# Editing a minibinder against a Stenotrophomonas peptidase-domain protein

The target is a peptidase S24/S26A/S26B/S26C domain-containing protein from Stenotrophomonas.

Target sequence: MGDVCMSTQPHPQIQSYPSPVLMPPPNGQAYVLVRDNLNAPTFEIGDVLQVDLSVVRCRWDGVYVIELNGRQIVRRVQVRPGKNGRPSFYVFTTSNRDLGFFVELDDLIVLGEVKTVCCVRSVS

Starting binder sequence: GEIAMQLASMEWLFENQGPDNEALEKTVEKYKALIEKKDEEEANSLFWEFLYEKRKAMLAAEDAQ

Here is the predicted structure of the unmutated complex.
Amino acid sequence: MGDVCMSTQPHPQIQSYPSPVLMPPPNGQAYVLVRDNLNAPTFEIGDVLQVDLSVVRCRWDGVYVIELNGRQIVRRVQVRPGKNGRPSFYVFTTSNRDLGFFVELDDLIVLGEVKTVCCVRSVS
Amino acid sequence: GEIAMQLASMEWLFENQGPDNEALEKTVEKYKALIEKKDEEEANSLFWEFLYEKRKAMLAAEDAQ
């Protein structure tokens, strides 16, 4: 008996639906578009970052959205021992650790922590 | 593009912020109005201003603990 369920509606279990669906951001996160190539190749123009907005201080090494000179930028930030028992922060592009700079605790403006990068790549 | 992603981020946060979302609701409405006027630079600035305000609120809440 080969009665196949042929009149089934779209049977998603049998068919693959390749659809580019933009998922809503995870709770407490925002999408941030990469607008420059200063962190290439780790983050390239057109990549979408998922940024954890609950992170407003750099308490551990990571990649953050910060403010510098009135602009929002993406940088790797490392917590370093500072003088007087307070932390200092080494801020650098993901591509060039040697050209970073230090920022004091009160001067570091953290807008969120990058958790995920969604990369767009050519398929050829 | 970017506008759709920023709006999705703001609207999702609005729907999931919990009991006090009046300021967020006003910001989303203003953002939509700017997009209807095709003022994308100002809309982008409003998105970041929203994030600055959220950061300030979170820091104030931490200091109150």
């Amino acid at each position: 008996m080969g009665d196949v369920c042929m009149s089934t509606q779209p049977h998603p279990q049998i068919q693959s639906y390749p659809s580019p669906v933009l998922m809503p951001p995870p709770n407490g996160q925002a999408y941030v578009l990469v607008r420059d190539n200063l962190n290439a190749p780790t983050f390239e123009i057109g990549d979408v970052l998922q940024v954890d907005l609950s992170v407003v201080r750099c308490r551990w090494d990571g990649v953050y959205v910060i403010e510098l000179n009135g602009r929002q930028i993406v940088r790797r930030v490392q917590v370093r021992p500072g003088k007087n028992g307070r932390p200092s922060f080494y801020v650098f592009t993901t591509s060039n650790r040697d050209l970073g700079f230090f920022v004091e605790l009160d001067d570091l403006i953290v807008l969120g922590e990058v958790k995920t990068v969604c990369c767009v790549r050519s398929v050829s | 593009g970017e506008i759709a992603m920023q709006l999705a981020s703001m609207e999702w946060l609005f729907e999931n912020q919990g009991p006090d979302n009046e300021a967020l609701e006003k910001t989303v409405e203003k953002y939509k109005a700017l997009i209807e006027k095709k003022d994308e630079e100002e809309a982008n600035s409003l998105f970041w201003e929203f994030l600055y305000e959220k950061r300030k609120a979170m820091l104030a809440a931490e200091d109150a603990q």

All structures and binding effects here are computed predictions, which only experiments could confirm.

## Helix 3 and the flanking helix 1

The first candidate is R55W/L59S, and its modelled interaction is much weaker than that of the starting design, our initial reference. There, binder Arg55 lies against target Val56 and Ile109 and hydrogen-bonds to the Val110 backbone, while binder Leu59 covers target Val56 and Arg57. The candidate cannot be placed reliably, so its contacts are unknown. Tryptophan probably cannot reproduce arginine's flexible reach, and serine offers little nonpolar surface.

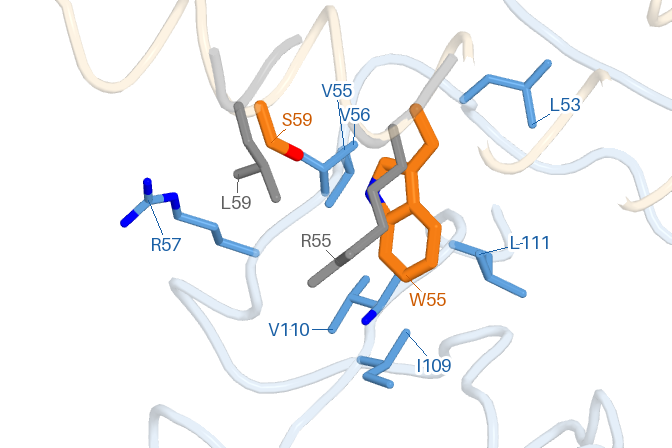
R55W/L59S overlaid on the reference pose near target Val56, Arg57, Ile109 and Val110, with old side chains gray, new ones orange and target residues blue. The close-ups each come from a single predicted structure, whose polar contacts are dashed; only those that persist from model to model count as bonds in the text.

N16Q/L59R/E62R also weakens the modelled interaction sharply, leaving no dependable placement. Binder Asn16 only grazes target Asn27 in the reference, but binder Glu62 forms salt bridges with target Arg57 and Arg59. Removing that acid and adding arginines beside a positive patch plausibly turns attraction into repulsion.

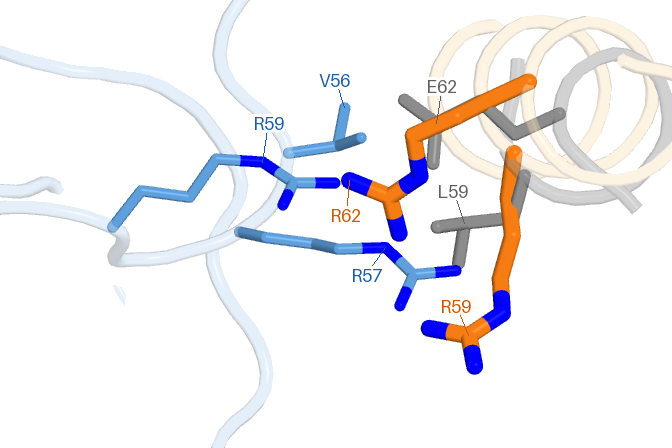
L59R and E62R overlaid on the reference pose beside target Val56, Arg57 and Arg59.

With M5Y/N16G, the modelled interaction is essentially unchanged. Binder Tyr5 keeps methionine's contacts with target Tyr31, Leu33 and Val48 and adds Leu22, while Gly16 has no lasting partner. Binder Arg55 trades target Ile109 for Leu111. An aromatic ring seems to fit at position 5, but neither edit is kept.

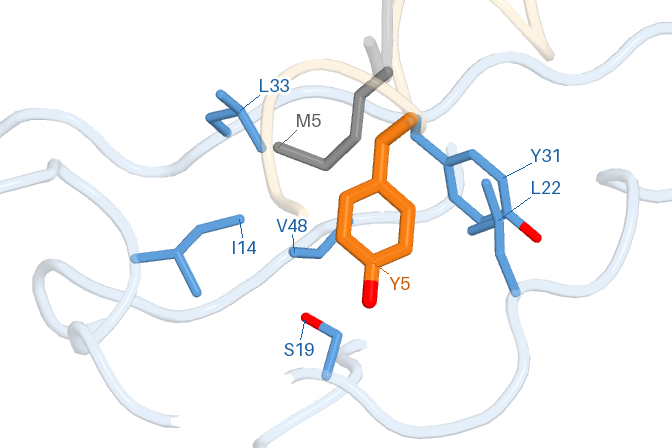
M5Y among target Leu22, Tyr31, Leu33 and Val48.

Next comes W12M/K54D/L59T, which gives a weaker modelled interaction and an uncertain pose. In the reference, binder Trp12 spreads across the target loop from Pro24 to Asn27, and binder Lys54 rests on target Leu53. Aromatic rings pair well with prolines, so methionine may cover this loop poorly. The shorter, more polar side chains at 54 and 59 could also be responsible.

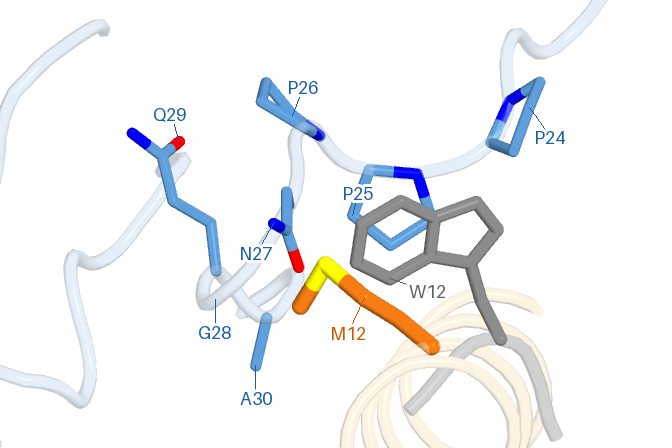
W12M overlaid on the reference pose along target Pro24, Pro25, Pro26 and Asn27.

For M5W/R55D, the modelled interaction falls steeply, and no trustworthy pose emerges. Tryptophan may crowd the spot binder Met5 occupies against target Tyr31, Leu33 and Val48, although tyrosine fits there. The likelier culprit is binder Asp55, which is short and cannot donate a side-chain hydrogen bond to a backbone carbonyl.

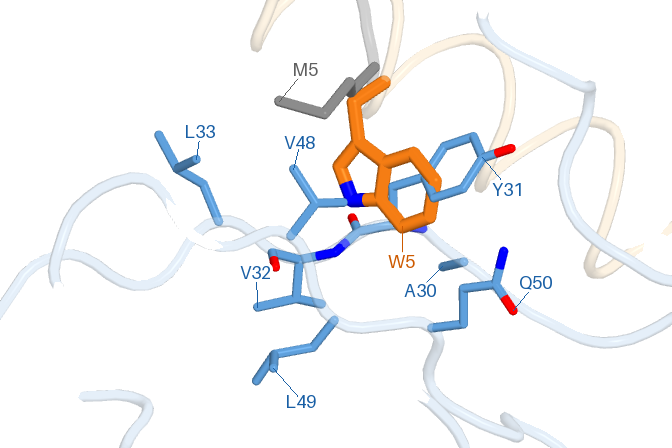
M5W overlaid on the reference pose near target Tyr31, Leu33 and Val48.

S9L/F47Y/R55K makes the modelled interaction far weaker, again without a settled pose. Binder Ser9 had touched target Ala30 and hydrogen-bonded to the Tyr31 backbone, with binder Phe47 skimming the same residues. Larger replacements may crowd this strand. Lysine preserves the charge at 55 but lacks arginine's branched hydrogen-bonding head, and these effects cannot be separated.

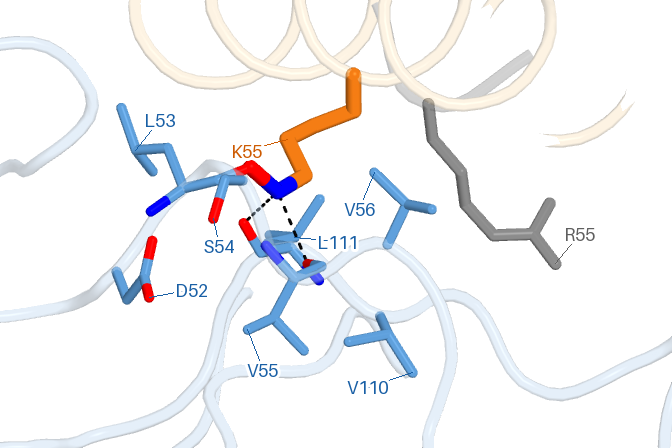
R55K near target Val56, Val110 and Leu111.

The modelled interaction weakens with Y52I/R55V, whose placement is also unresolved. Binder Tyr52 had hydrogen-bonded to target Glu67 and Gln72 while leaning on Leu111. Neither isoleucine nor valine has a polar group, so hydrophobic contact alone appears to be a poor substitute here.

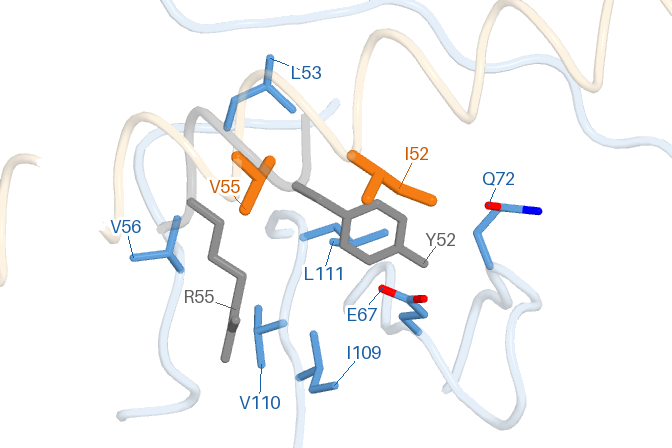
Y52I/R55V near target Glu67, Gln72, Val110 and Leu111.

## Around target Leu53 and Tyr31

L13M/L51I/M58S leaves the modelled interaction about level, so the starting design remains the reference. Binder residue 13 exchanges target Gly28 for faint contacts with Gln29, Ala30 and Leu53, and Ile51 still meets target Leu53. Binder Ser58 gives up methionine's contacts with target Ser54 and Val56, and binder Glu2 and Asn44 lose their polar links to target Arg35. These contacts may be dispensable, or offset by small gains such as binder Gln6 reaching target Leu33.

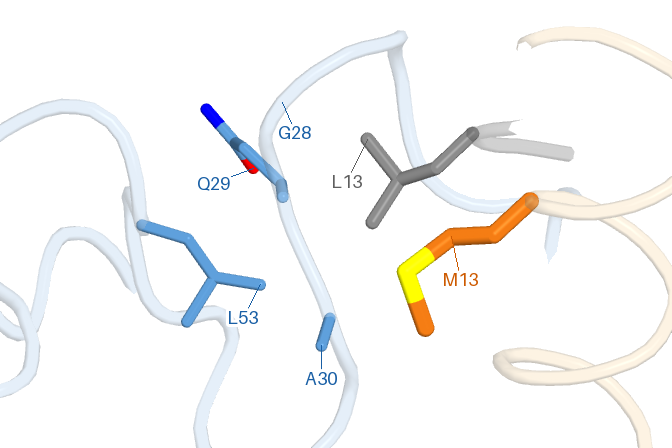
L13M beside target Gly28, Gln29, Ala30 and Leu53.

E2K/L51K strengthens the modelled interaction and becomes the reference. Binder Lys2 loses glutamate's contact with target Leu33 and its salt bridge to Arg35. Binder Lys51, where leucine touched just target Leu53, now lies along Leu53 and Leu111 and hydrogen-bonds to both backbones, as a long chain with a polar tip can.

The whole binder also shifts. Its Trp12 leaves target Pro25 and gains Leu53 and Ser54, and its Ser9 releases the target Tyr31 backbone. The gain could come from either edit or from the new seating they produce together.

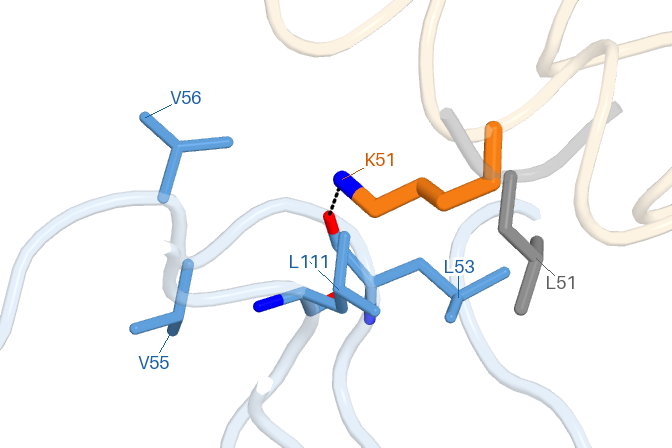
L51K beside target Leu53, Val56 and Leu111.

Building on that, K2M/Q17K makes the modelled interaction stronger again, and both edits carry forward. Binder Met2 settles against target Tyr31 and Val48, where lysine had no stable partner, and a flexible nonpolar chain plausibly suits this hydrophobic surface. Binder Lys17 brushes target Ser54, which glutamine did not steadily reach, while binder Trp12 withdraws from target Leu53 and Ser54.

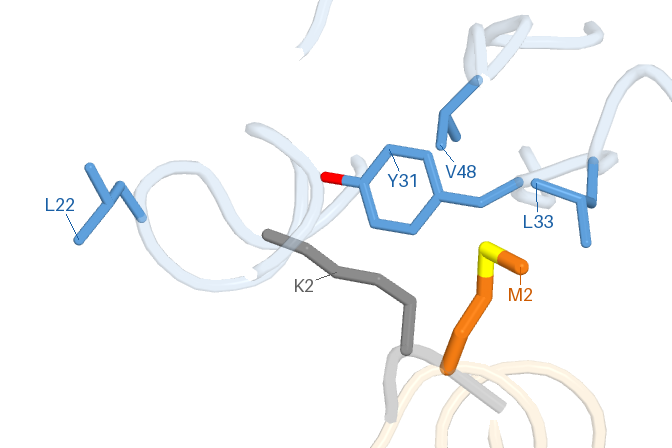
K2M near target Leu22, Tyr31, Leu33 and Val48.

A stronger modelled interaction follows M5H/S9A/K51L, making it the new reference. Binder His5 retains methionine's contacts in this pose, target Pro25 and Tyr31, and adds Pro24, perhaps because a flat ring sits well against prolines. Binder Ala9 replaces serine's hydrogen bond to the target Gln29 backbone with light contacts at Gln29, Ala30 and Leu53. Binder Leu13 picks up target Gly28 and Ser54.

Restoring binder Leu51 keeps target Leu53 but sacrifices lysine's backbone bonds and its Leu111 contact. Binder Tyr52 also leaves target Leu111, and Arg55 loses its bond to target Val110. Lys51 is thus not essential in this setting, and counting hydrogen bonds would have misled us.

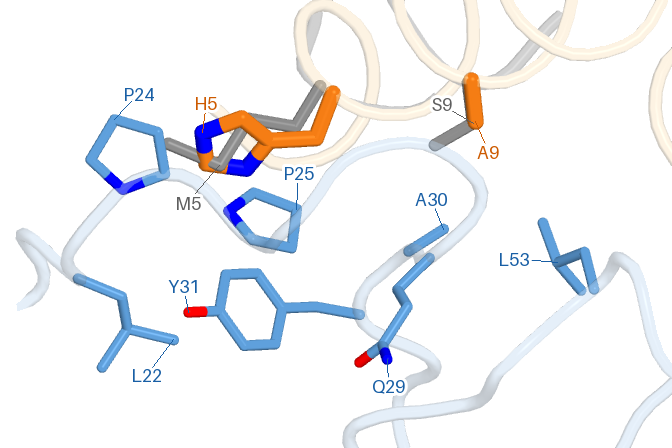
M5H and S9A near target Pro24, Pro25, Gln29, Ala30 and Tyr31.

## The binder's outer surface and the target's Val56–Arg59 loop

E11Q/E15K/E53Q has no appreciable effect on the modelled interaction and is set aside. None of these binder positions holds a steady contact before or after, which may explain why removing their negative charge matters little. Elsewhere, binder Arg55 regains the target Val110 backbone and binder Leu13 loses target Gly28.

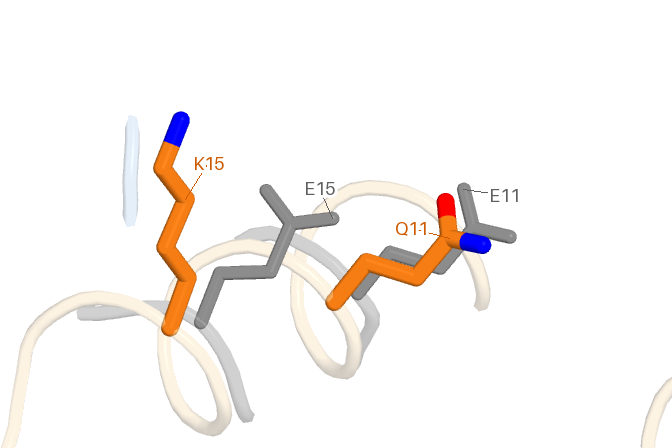
E11Q and E15K, with no target residue close enough to be drawn.

Under M58V/L59M, the modelled interaction holds steady, as does the reference. Binder Val58 only skims target Val56, which methionine contacted fully, and binder Met59 takes over leucine's place against target Arg57. Position 58 again looks forgiving, while 59 seems to accept another nonpolar chain.

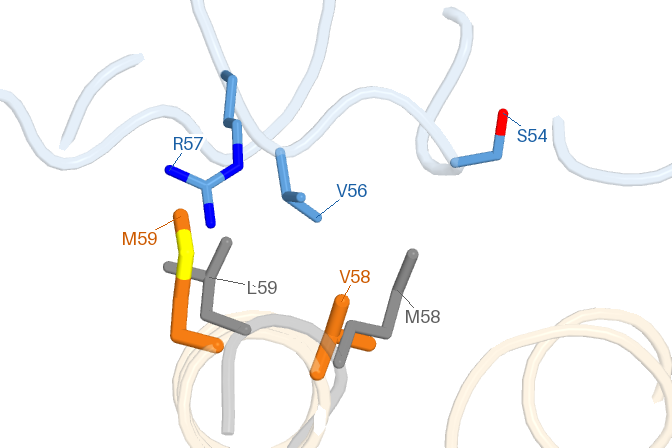
M58V/L59M beside target Ser54, Val56 and Arg57.

## The helix 3 face and the target's loops

H5L/Y52W/K54D yields a much weaker modelled interaction, with no credible pose. It removes binder His5 from target Pro24, Pro25 and Tyr31, and enlarges binder Tyr52, which now rests against target Glu67 and Ile109. It also removes the hydrogen bond from binder Lys54 to the target Leu53 backbone. Both 52 and 54 have been changed in earlier losing candidates, which makes them suspects without isolating either.

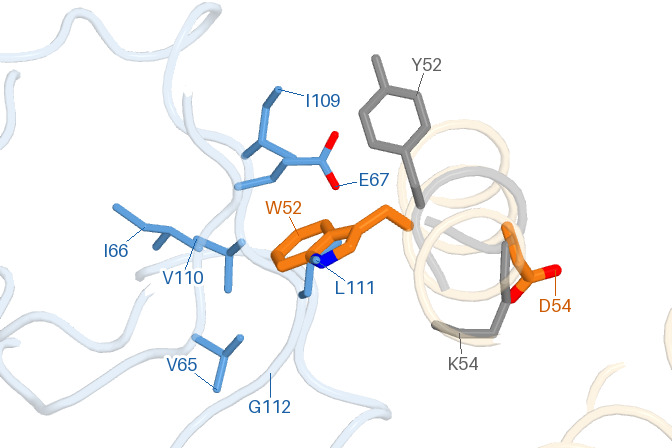
Y52W and K54D overlaid on the reference pose near target Glu67, Ile109 and Leu111.

After F47H/E62D/D63S, the modelled interaction is greatly weakened and the binder's position is unclear. Histidine is more polar than binder Phe47, which now sits against target Leu53. Binder Asp62 keeps its charge but may be too short for glutamate's salt bridge to target Arg57. Ser63 removes another binder acid from the edge of that arginine.

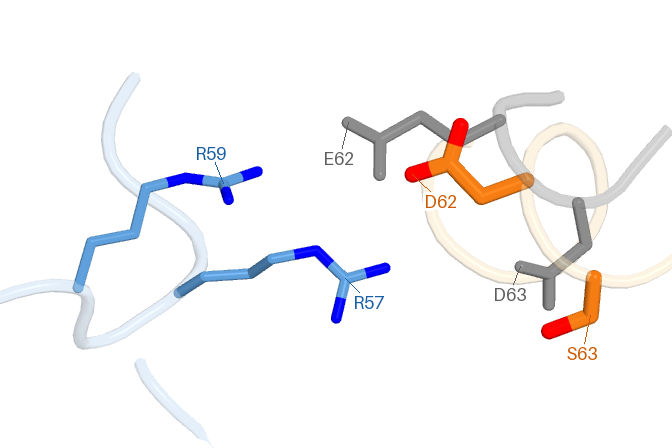
E62D and D63S overlaid on the reference pose beside target Arg57 and Arg59.

K17L/K54A weakens the modelled interaction considerably. Binder Lys17 had touched target Ser54 and binder Lys54 had bonded to the target Leu53 backbone, but neither replacement maintains a contact. The pose moves, pulling binder His5 off target Pro24 and binder Leu13 off target Gly28 and Ser54. One or both lysines may help hold the binder in register.

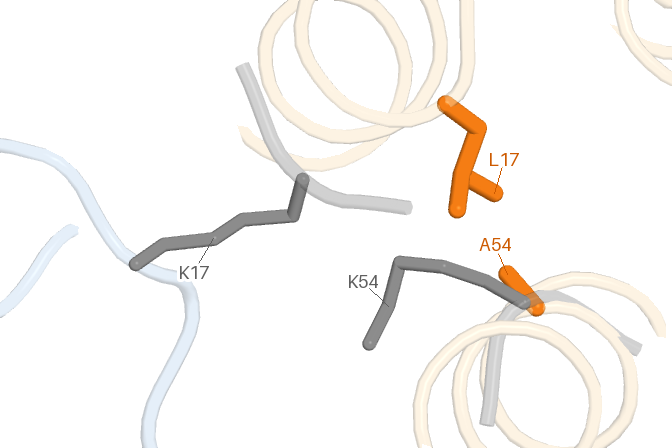
K17L/K54A with the old binder laid onto the new pose and no target residue close enough to be drawn.

With E11Q/K38G/L59V, the modelled interaction grows stronger, and this candidate takes over as the reference. Binder positions 11 and 38 lack stable target contacts before and after. Binder Val59 meets target Arg57 as leucine did, while binder Arg55 gains a hydrogen bond to the target Val56 backbone and Leu13 loses target Gly28. The smaller valine might let helix 3 settle differently, but the contacts do not clearly explain the gain.

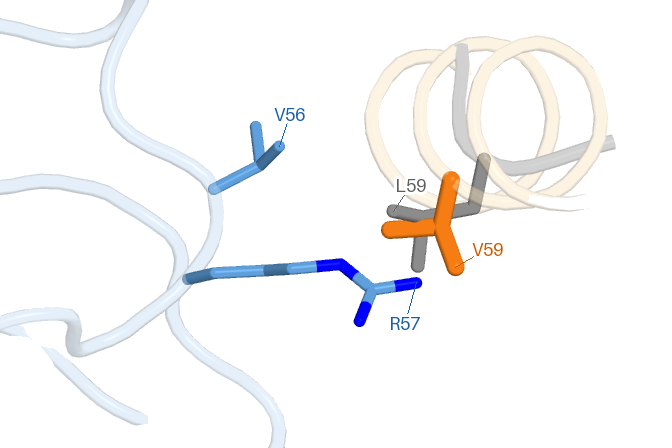
L59V beside target Val56 and Arg57.

## Binder helices 1 and 2

A4E/E22P/A23E produces no real change in the modelled interaction and is not adopted. These binder positions have no consistent target partner with either set of side chains, so a neutral result is unsurprising.

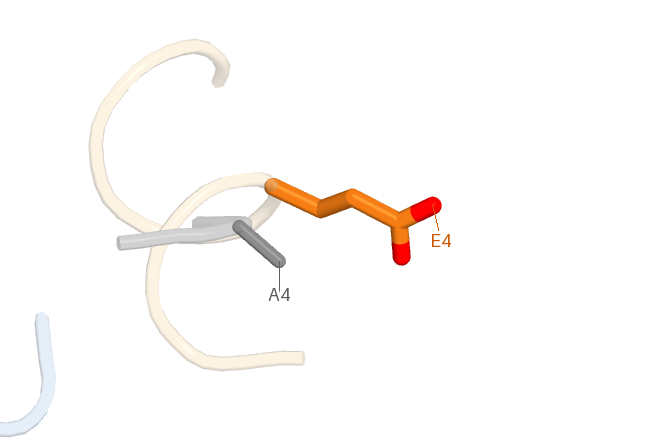
A4E, with no target residue close enough to be drawn.

## The whole interface

The best design is the reference established by E11Q/K38G/L59V. Relative to the start it carries E2M/M5H/S9A/E11Q/Q17K/K38G/L59V, and its modelled interaction is far stronger, with a confidently predicted interface.

Final binder sequence: GMIAHQLAAMQWLFENKGPDNEALEKTVEKYKALIEKGDEEEANSLFWEFLYEKRKAMVAAEDAQ

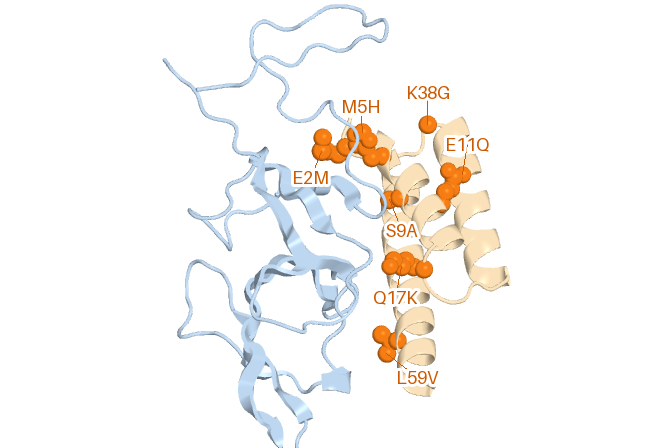
The final complex, with the target pale blue, the binder pale orange and side chains that differ from the start as orange spheres.

The predictions favor a helix 3 that combines nonpolar cover with long polar side chains. Binder Trp48, never edited, sits against target Val32, Val65, Gln72 and Leu111, and Tyr52 meets target Glu67 and Ile109. Binder Phe47 and Leu51 cover target Leu53, though 51 also accepts isoleucine or lysine. Binder Arg55 hydrogen-bonds to the backbones of target Val56, Leu108 and Val110. Nearby, a nonpolar residue at binder position 59 and the acids Glu62 and Asp63 suit target Arg57, with Glu62 also reaching target Arg59.

On the helix 1 side, the predictions favor binder Met2 against target Val21, Tyr31 and Val48, and His5 against target Pro24, Pro25 and Tyr31. They also favor a small residue at binder position 9, with Trp12 by target Asn27 and Gly28, and Leu13 and Lys17 by target Ser54.

They argue against positive charge facing the target's arginines, polar side chains at binder position 59, and replacing binder Phe47, Tyr52, Lys54, Arg55 or Glu62. Every candidate that does so has a weaker modelled interaction, although each carries other edits that may share the blame. Binder position 58 and the noncontacting positions tried leave the most freedom.